Shaping a nanobody against a Ruminococcus SMI1/KNR4 family protein

The surface the nanobody covered on this Ruminococcus SMI1/KNR4 family protein included a run of largely hydrophobic strand residues and, beside it, a loop rich in glycine and alanine. Such a surface offers both greasy side chains to lean on and exposed backbone for hydrogen bonds. All the structures and binding effects described here came from computation, and none was measured.

Target sequence: MNKVIELIQQRSYGAYRLCPPLEEPQLSQAMTMLPNDLLEILKVSNGILELMTHPKANDGKPFVIGSILYPFDEIVSQTKVFNELYAVEGIVFAGNGAGGYFVIRPDGNIYLYEYVGEEGEYYAEDIIGYISKHYG

Starting nanobody: DVQLVESGGGLVQPGGSLRLSCAASESIARFDAVAWYRQGPGEQRELVAVINSRDETDYADSVKGRFTISRDNAKNMVYLLMSNLRPEDTAVYYCNRYNKSPWGQGTQVTVSS

Computed backbone of the complex, before any changes:
């Protein structure tokens, strides 16, 4: 099992859901765009959803809070928005639950961008660090 | 980072009611979800109620029918209305962006005769 997914299992007080693996034709595009660590997660699960811990609500349908990790199509669309708004090179892979973005920049580190017009703040060195710091 | 501050706790008799408030430092219209948790002495923090950006709600089984979560985007507030309180509802109550750092200090609710 991917190390990121194992960590989410360990640290979640809430429920999460894995998604079907990223498949062609999007997989080829992702291989040219994404850092390896993120790509390897999407090959196992194309996005990871955060759910309620008990999902009897909503007539048995999952009650989705948001994404722990975006699926590839959301990574693409949010990265485009981010690059236009912030004029910074980076890959948006998750939201902070309050309109902010978690971004992998070319240095490989993760930054949090909360407000348009402000500098991003260093958050963690990798996706494991993001999960460890943000969830729990 | 976004701050959430809990208030409104206190001492109440069994069967009583109490409304907790959660004040946000930022617009709550941007939040994916806000939840109330509680932690009794020697216990792990447990989810009590959650409300998402579409005003969909859910509750722990132990509080369904007695507690109501709501939000007021204009006031940047999330509320937990607690009715028919029981001694087992005694805990520190926390408001949070659904299990995400940072956590506030919480507000104490004590249900006792």
């Amino acid at each position: 099992m991917n190390k990121v997914i194992e960590l989410i299992q360990q640290r979640s007080y809430g429920a999460y859901r894995l998604c079907p693996p990223l498949e062609e034709p999007q997989l080829s595009q992702a291989m040219t765009m994404l850092p390896n660590d993120l790509l390897e997660i999407l090959k196992v699960s194309n996005g990871i959803l955060e759910l309620m811990t008990h999902p009897k609500a909503n007539d048995g349908k999952p009650f989705v809070i948001g994404s722990i990790l975006y699926p590839f199509d959301e990574i693409v669309s949010q990265t485009k928005v981010f690059n236009e708004l912030y004029a910074v090179e980076g890959i948006v892979f998750a939201g902070n639950g309050a309109g902010g973005y978690f971004v992998i920049r070319p240095d490989g580190n993760i930054y949090l961008y909360e407000y348009v017009g402000e500098e991003g703040e260093y958050y963690a060195e990798d996706i494991i660090g993001y999960i460890s710091k943000h969830y729990g | 980072d976004v701050q959430l501050v809990e208030s409104g706790g206190g001492l109440v008799q069994p069967g009583g009611s109490l409304r907790l408030s959660c004040a946000a430092s930022e617009s709550i219209a941007r939040f994916d979800a806000v939840a109330w948790y509680r932690q009794g002495p020697g216990e792990q923090r447990e989810l009590v109620a959650v409300i998402n950006s579409r005003d969909e709600t859910d509750y722990a089984d132990s509080v369904k029918g007695r507690f109501t979560i709501s939000r007021d985007n204009a006031k940047n507030m999330v509320y937990l209305l607690m009715s028919n309180l029981r001694p087992e509802d005694t805990a520190v109550y926390y408001c949070n962006r659904y299990n995400k750092s940072p956590w506030g200090q919480g507000t104490q609710v004590t249900v006792s005769s």

Residues are numbered sequentially along each chain, without an antibody numbering scheme. Each design was made from the best design so far and compared with it.

The first design combined Phe31Tyr and Asp32Glu in the nanobody's CDR1. Phe31 had rested on target Ala98, while Asp32 had lain against target Gly97 and shared a backbone hydrogen bond with it. The pair was a predicted downgrade to binding. No reliable pose emerged, and although both side chains grew beside a loop of very small residues, neither can be blamed alone.

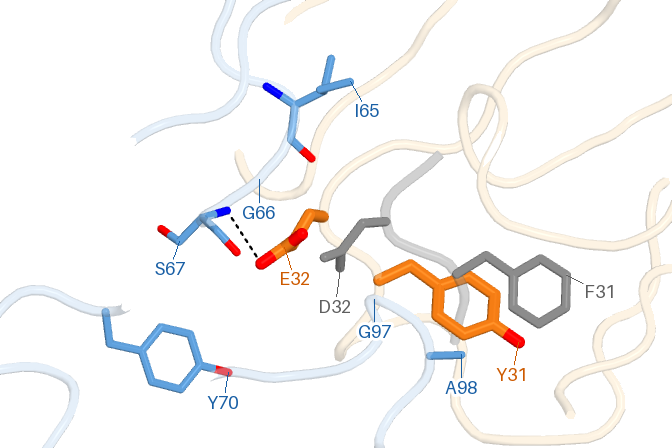
Phe31Tyr and Asp32Glu near target Gly97 and Ala98, with old side chains in gray, new ones in orange and target residues in blue. Dashes in these pictures mark polar contacts in a single prediction; the text goes by what most predictions agree on, which may be fewer bonds.

Tyr98Trp enlarged a CDR3 aromatic that had contacted target Glu50, Leu51, Met52 and Ile65 and hydrogen bonded to the backbone of Leu51 and Thr53. The variant looked like a worse binder in the prediction. Its placement was uncertain, but tryptophan lacks the tyrosine hydroxyl and may have fitted this arrangement poorly.

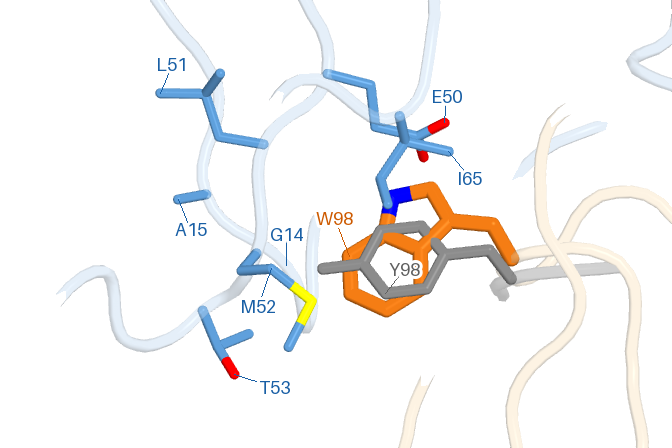
Tyr98Trp with target Leu51, Met52, Thr53 and Ile65.

Next door in CDR3, Asn99Tyr replaced a residue that had touched the target's terminal Gly136 and made a backbone hydrogen bond to it. The change was computed to loosen binding. With no dependable pose, crowding by the larger ring is only a guess.

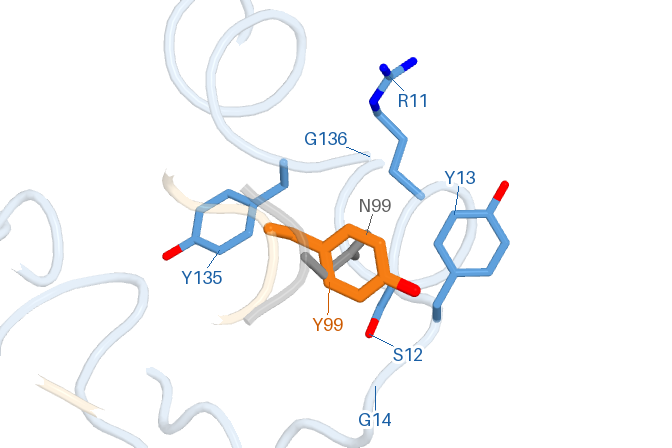
Asn99Tyr near target Tyr135 and Gly136.

Phe31Gly and Asp58Asn came together, removing the ring that lay on target Ala98 and neutralizing a CDR2 residue that touched target Met52. Predicted affinity fell sharply. The nanobody could not be placed with confidence. Glycine may have cost packing and made CDR1 floppier, though the two effects cannot be separated.

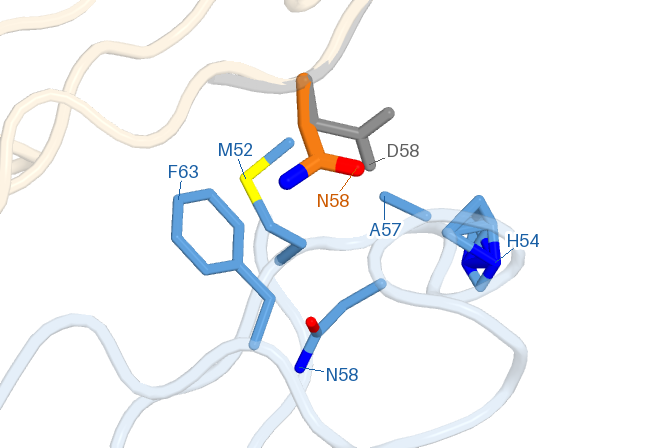
Asp58Asn near target Met52 and Phe63.

Ser53Lys and Asp58Leu both lay in CDR2, where Ser53 had made no lasting contact and Asp58 had sat against target Met52. Together they were a large predicted upgrade and became the best design so far. The pose shifted, with Lys53 forming a salt bridge to target Glu74 and Leu58 settling against target Ala57, Asn58 and Phe63. Nanobody Arg30 and Asn52 gained hydrogen bonds to the backbone of target Gly99 and Val64, respectively, and Asp32 reached target Gly66. Nanobody Glu26 let go of target Tyr115, and Asp1 moved away from the like charge of target Glu114. Both the new charge pair and the swap of a carboxylate for a hydrophobe plausibly helped.

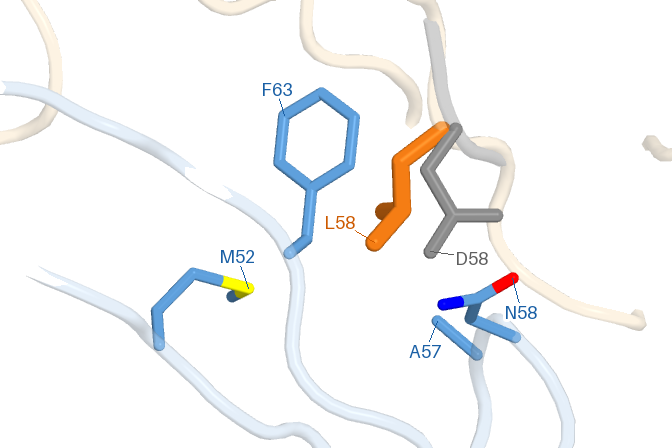
Asp58Leu with target Met52, Ala57, Asn58 and Phe63.

Leu58Phe then put an aromatic ring where the leucine had met target Ala57, Asn58 and Phe63. This variant was modelled as a worse binder. The ring kept the latter two but lost Ala57. A new backbone hydrogen bond from nanobody Tyr59 to target Asn58 and a salt bridge from nanobody Lys64 to target Asp59 apparently did not compensate.

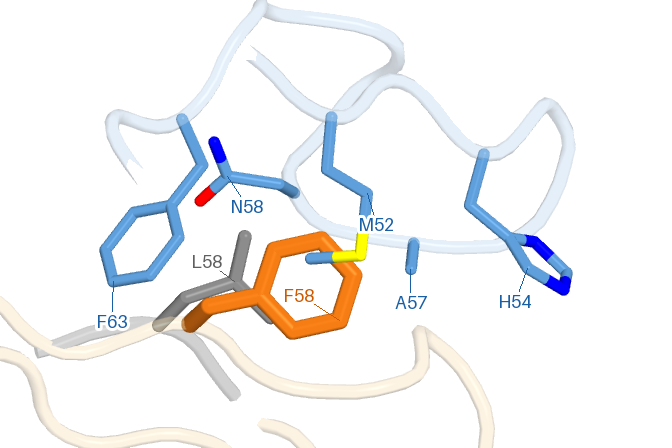
Leu58Phe with target Ala57, Asn58 and Phe63.

Leu58Val shortened the same side chain, which had spanned target Ala57, Asn58 and Phe63. It was predicted to loosen binding. Valine also missed Ala57. Since both a larger and a smaller hydrophobe fell short, leucine's shape probably mattered more than greasiness alone.

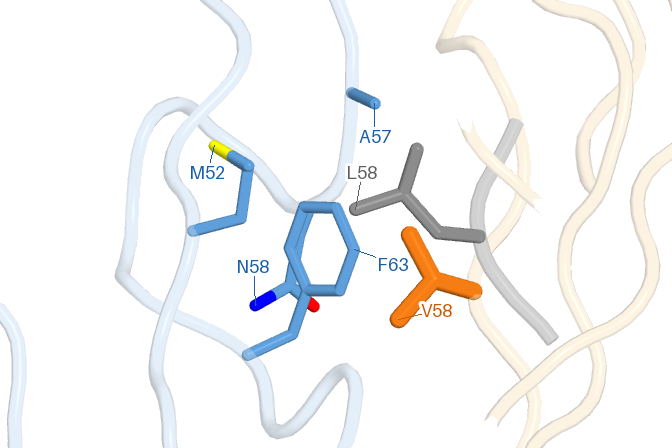
Leu58Val with target Ala57, Asn58 and Phe63.

Asn52Arg altered a CDR2 residue that had leaned on target Phe63 and hydrogen bonded to the backbone of Val64. Computed affinity dropped steeply, and no trustworthy pose remained. A compact amide suits a close approach to a strand's backbone, and the long, charged arginine probably could not take its place.

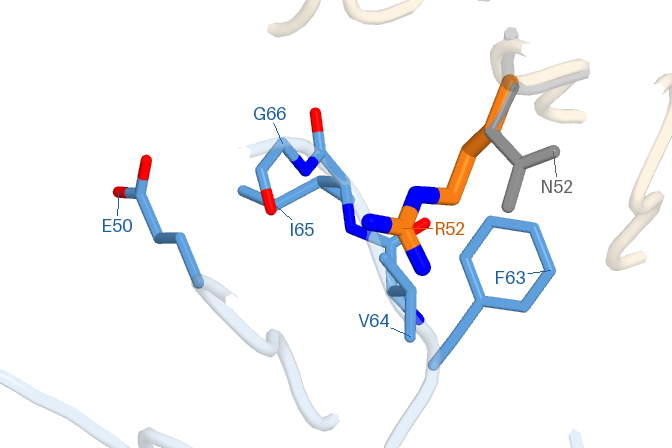
Asn52Arg near target Phe63, Val64 and Ile65.

Phe31Tyr returned, now with Glu56Phe in CDR2. Phe31 had been lying on target Ala98 and Gly99, and Glu56 on target Phe63. The combination counted as a predicted downgrade. Both new rings kept the same partners, so the contacts do not explain the loss.

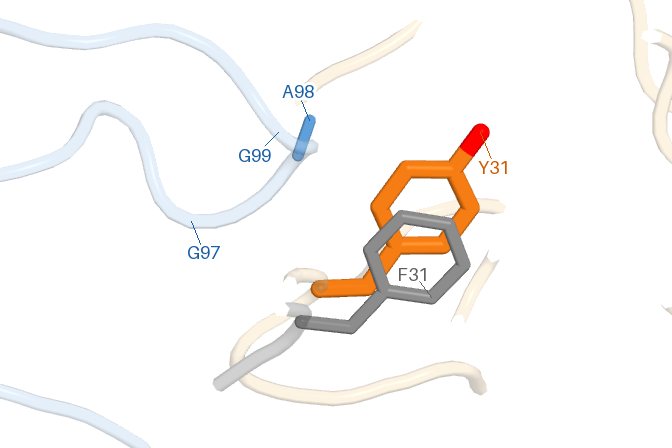
Phe31Tyr beside target Gly97, Ala98 and Gly99.

Asp32Asn removed the charge from a residue that had nestled against target Gly66 and Gly97, with a backbone hydrogen bond to the latter. The variant looked like a much worse binder in the model. Asn32 still touched both glycines, but the hydrogen bond disappeared, while nanobody Arg30 picked up target Tyr101. The carboxylate may have helped hold CDR1 in shape, although no contact shows that directly.

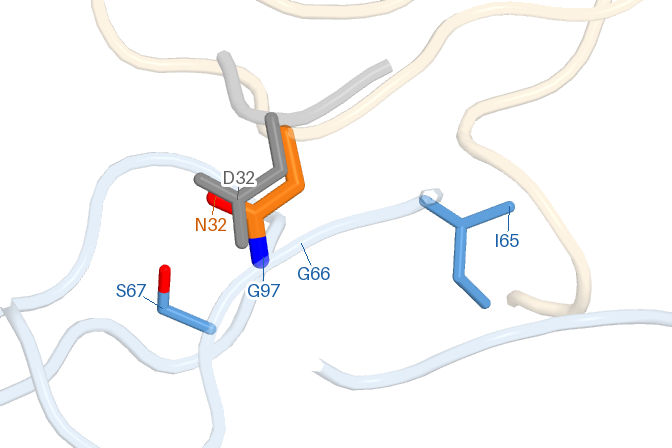
Asp32Asn with target Gly66 and Gly97.

Phe31Ser and Asp32Thr placed small hydroxyl side chains where the nanobody had covered target Ala98 and Gly99, and Gly66 and Gly97, respectively. The pair was expected to loosen binding. Ser31 only grazed target Gly97, and Thr32 still touched that glycine but hydrogen bonded to the backbone of target Ile65 instead. Nanobody Ala33 also bonded to that backbone, while Arg30 lost its bond to target Gly99. CDR1 seems to have traded some of its hold on the loop for a poorer one on the strand.

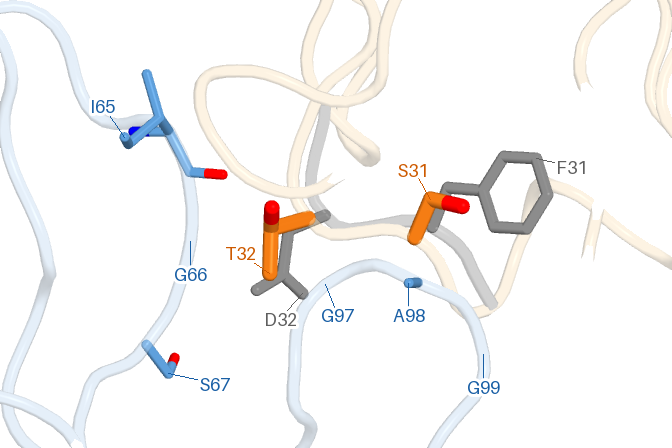
Phe31Ser and Asp32Thr with target Ile65, Gly97 and Ala98.

Tyr59Leu was paired with Tyr98Trp. Tyr59, in CDR2, had only brushed target Ala57 and Asn58, and Tyr98 by now rested on target Met52 and Ile65 without its original hydrogen bonds. Predicted affinity went up, and both changes were carried forward. Each new residue kept the same partners, so the contacts leave the credit unassigned. Tryptophan had hurt in the starting design, but in the shifted pose it had no tyrosine hydrogen bonds to forfeit, and its broader ring may have suited the two hydrophobic side chains.

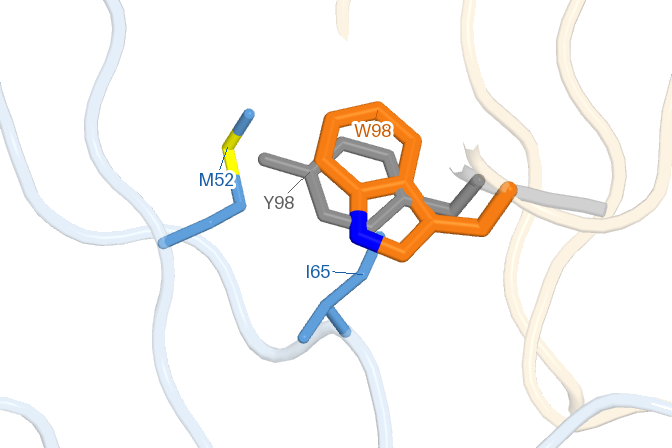
Tyr98Trp against target Met52 and Ile65.

Ala33Val and Leu58Ile introduced branching close to the backbone. Ala33, in CDR1, had touched target Ile65, and Leu58 had held target Ala57, Asn58 and Phe63. This was a large predicted downgrade. Val33 kept Ile65, but Ile58 missed Ala57, as phenylalanine and valine had, and nanobody Asn52 and Glu56 both came off target Phe63. Either change could have pushed CDR2 away from the strand.

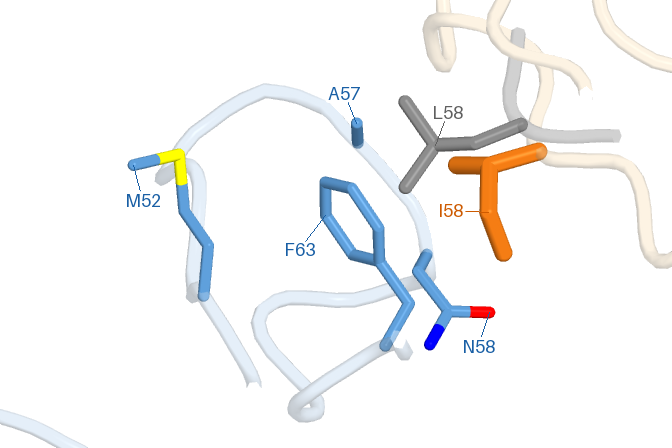
Leu58Ile with target Ala57, Asn58 and Phe63.

Glu26Gly and Arg97Ser trimmed a CDR1 residue that no longer had a stable partner and a CDR3 residue that lay on target Ala98. The variant was modelled as neither a better nor a worse binder, and was not kept. Gly26 stayed clear of the target, while Ser97 retained Ala98 and added a hydrogen bond to the backbone of target Gly97. Nanobody Lys100 gained a salt bridge to target Glu50, and Phe31 lost target Gly99. Gains and losses may have cancelled, or neither long side chain mattered much.

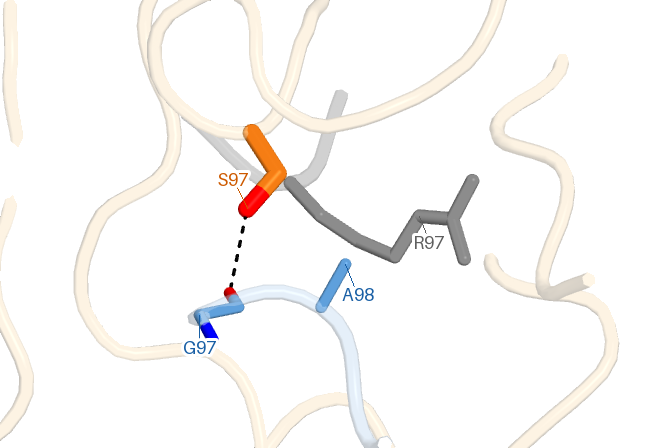
Arg97Ser beside target Gly97 and Ala98.

Phe31Met and Asp32Asn revisited the residues lying on target Ala98 and Gly99 and on Gly66 and Gly97. They were computed to loosen binding. Met31 touched only Ala98, and nanobody Asp1 gained a backbone hydrogen bond to target Tyr115 but came near Glu114 again. This time Asn32 kept all the aspartate's contacts, including the hydrogen bond, so losing that bond is unlikely to be the whole reason asparagine fared poorly.

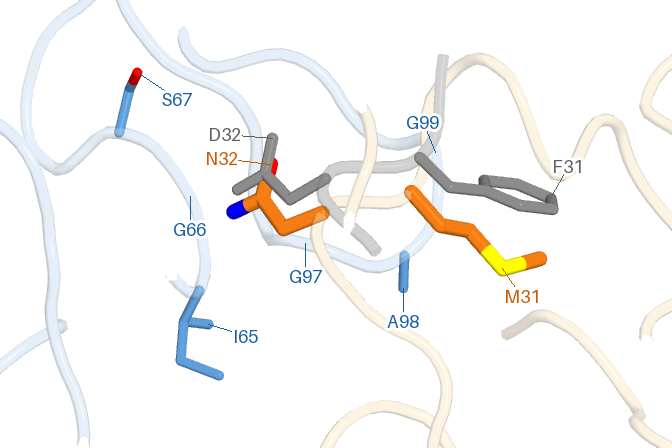
Phe31Met and Asp32Asn with target Gly66, Gly97 and Ala98.

Phe31Val, on its own, replaced the ring over target Ala98 and Gly99 with a short, branched side chain. Predicted affinity rose, and the change was kept. Val31 touched only Ala98, but nanobody Asp1 now lay against that alanine too and hydrogen bonded to target Asn96 and the backbone of Gly100. A compact hydrophobe may have preserved the useful packing while making room for the nanobody's N-terminus. Glycine, serine and methionine had been tried here only alongside other changes, so they were not clean comparisons.

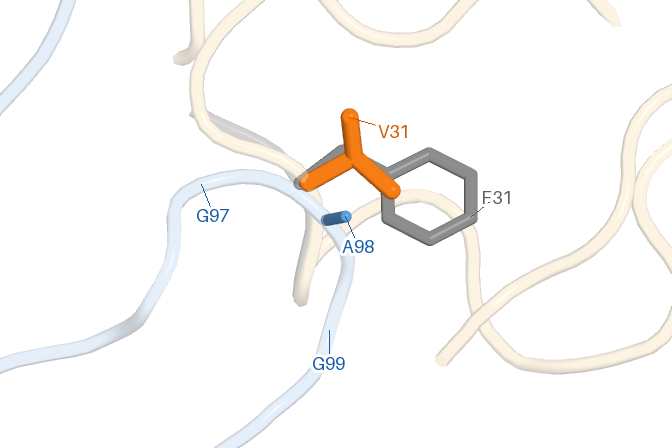
Phe31Val beside target Gly97, Ala98 and Gly99.

That design was the best overall, carrying Phe31Val, Ser53Lys, Asp58Leu, Tyr59Leu and Tyr98Trp. It was predicted to bind far better than the starting nanobody, with a confidently modelled interface.

Final nanobody: DVQLVESGGGLVQPGGSLRLSCAASESIARVDAVAWYRQGPGEQRELVAVINKRDETLLADSVKGRFTISRDNAKNMVYLLMSNLRPEDTAVYYCNRWNKSPWGQGTQVTVSS

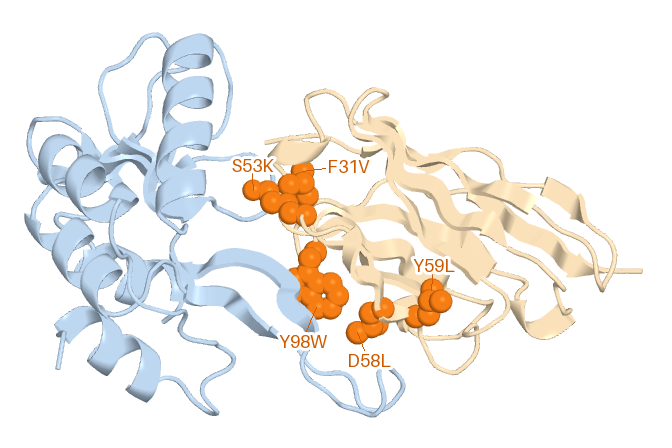
The whole final complex, with the target in pale blue, the nanobody in pale orange and the side chains that differ from the start as orange spheres.

On the target's strands, the predictions favor closely fitted side chains. That means leucine at nanobody position 58 to reach from target Phe63 to Ala57, asparagine at 52 for the Val64 backbone, and an aromatic at 98 over Met52 and Ile65, with tryptophan supported only in the shifted pose and alongside Leu59. They also favor lysine at nanobody position 53 opposite target Glu74, though it was never tested apart from Leu58. Against the target's Asn96 to Gly100 loop, they favor a small hydrophobe at nanobody position 31 and aspartate at 32, with Arg30 and the N-terminus supplying hydrogen bonds. They argue against arginine at 52, replacing Asp32 even with its amide, and exchanging Leu58 for a hydrophobe of another shape. Alanine remains the safer choice at nanobody position 33, where valine was tried only in a pair that fared badly.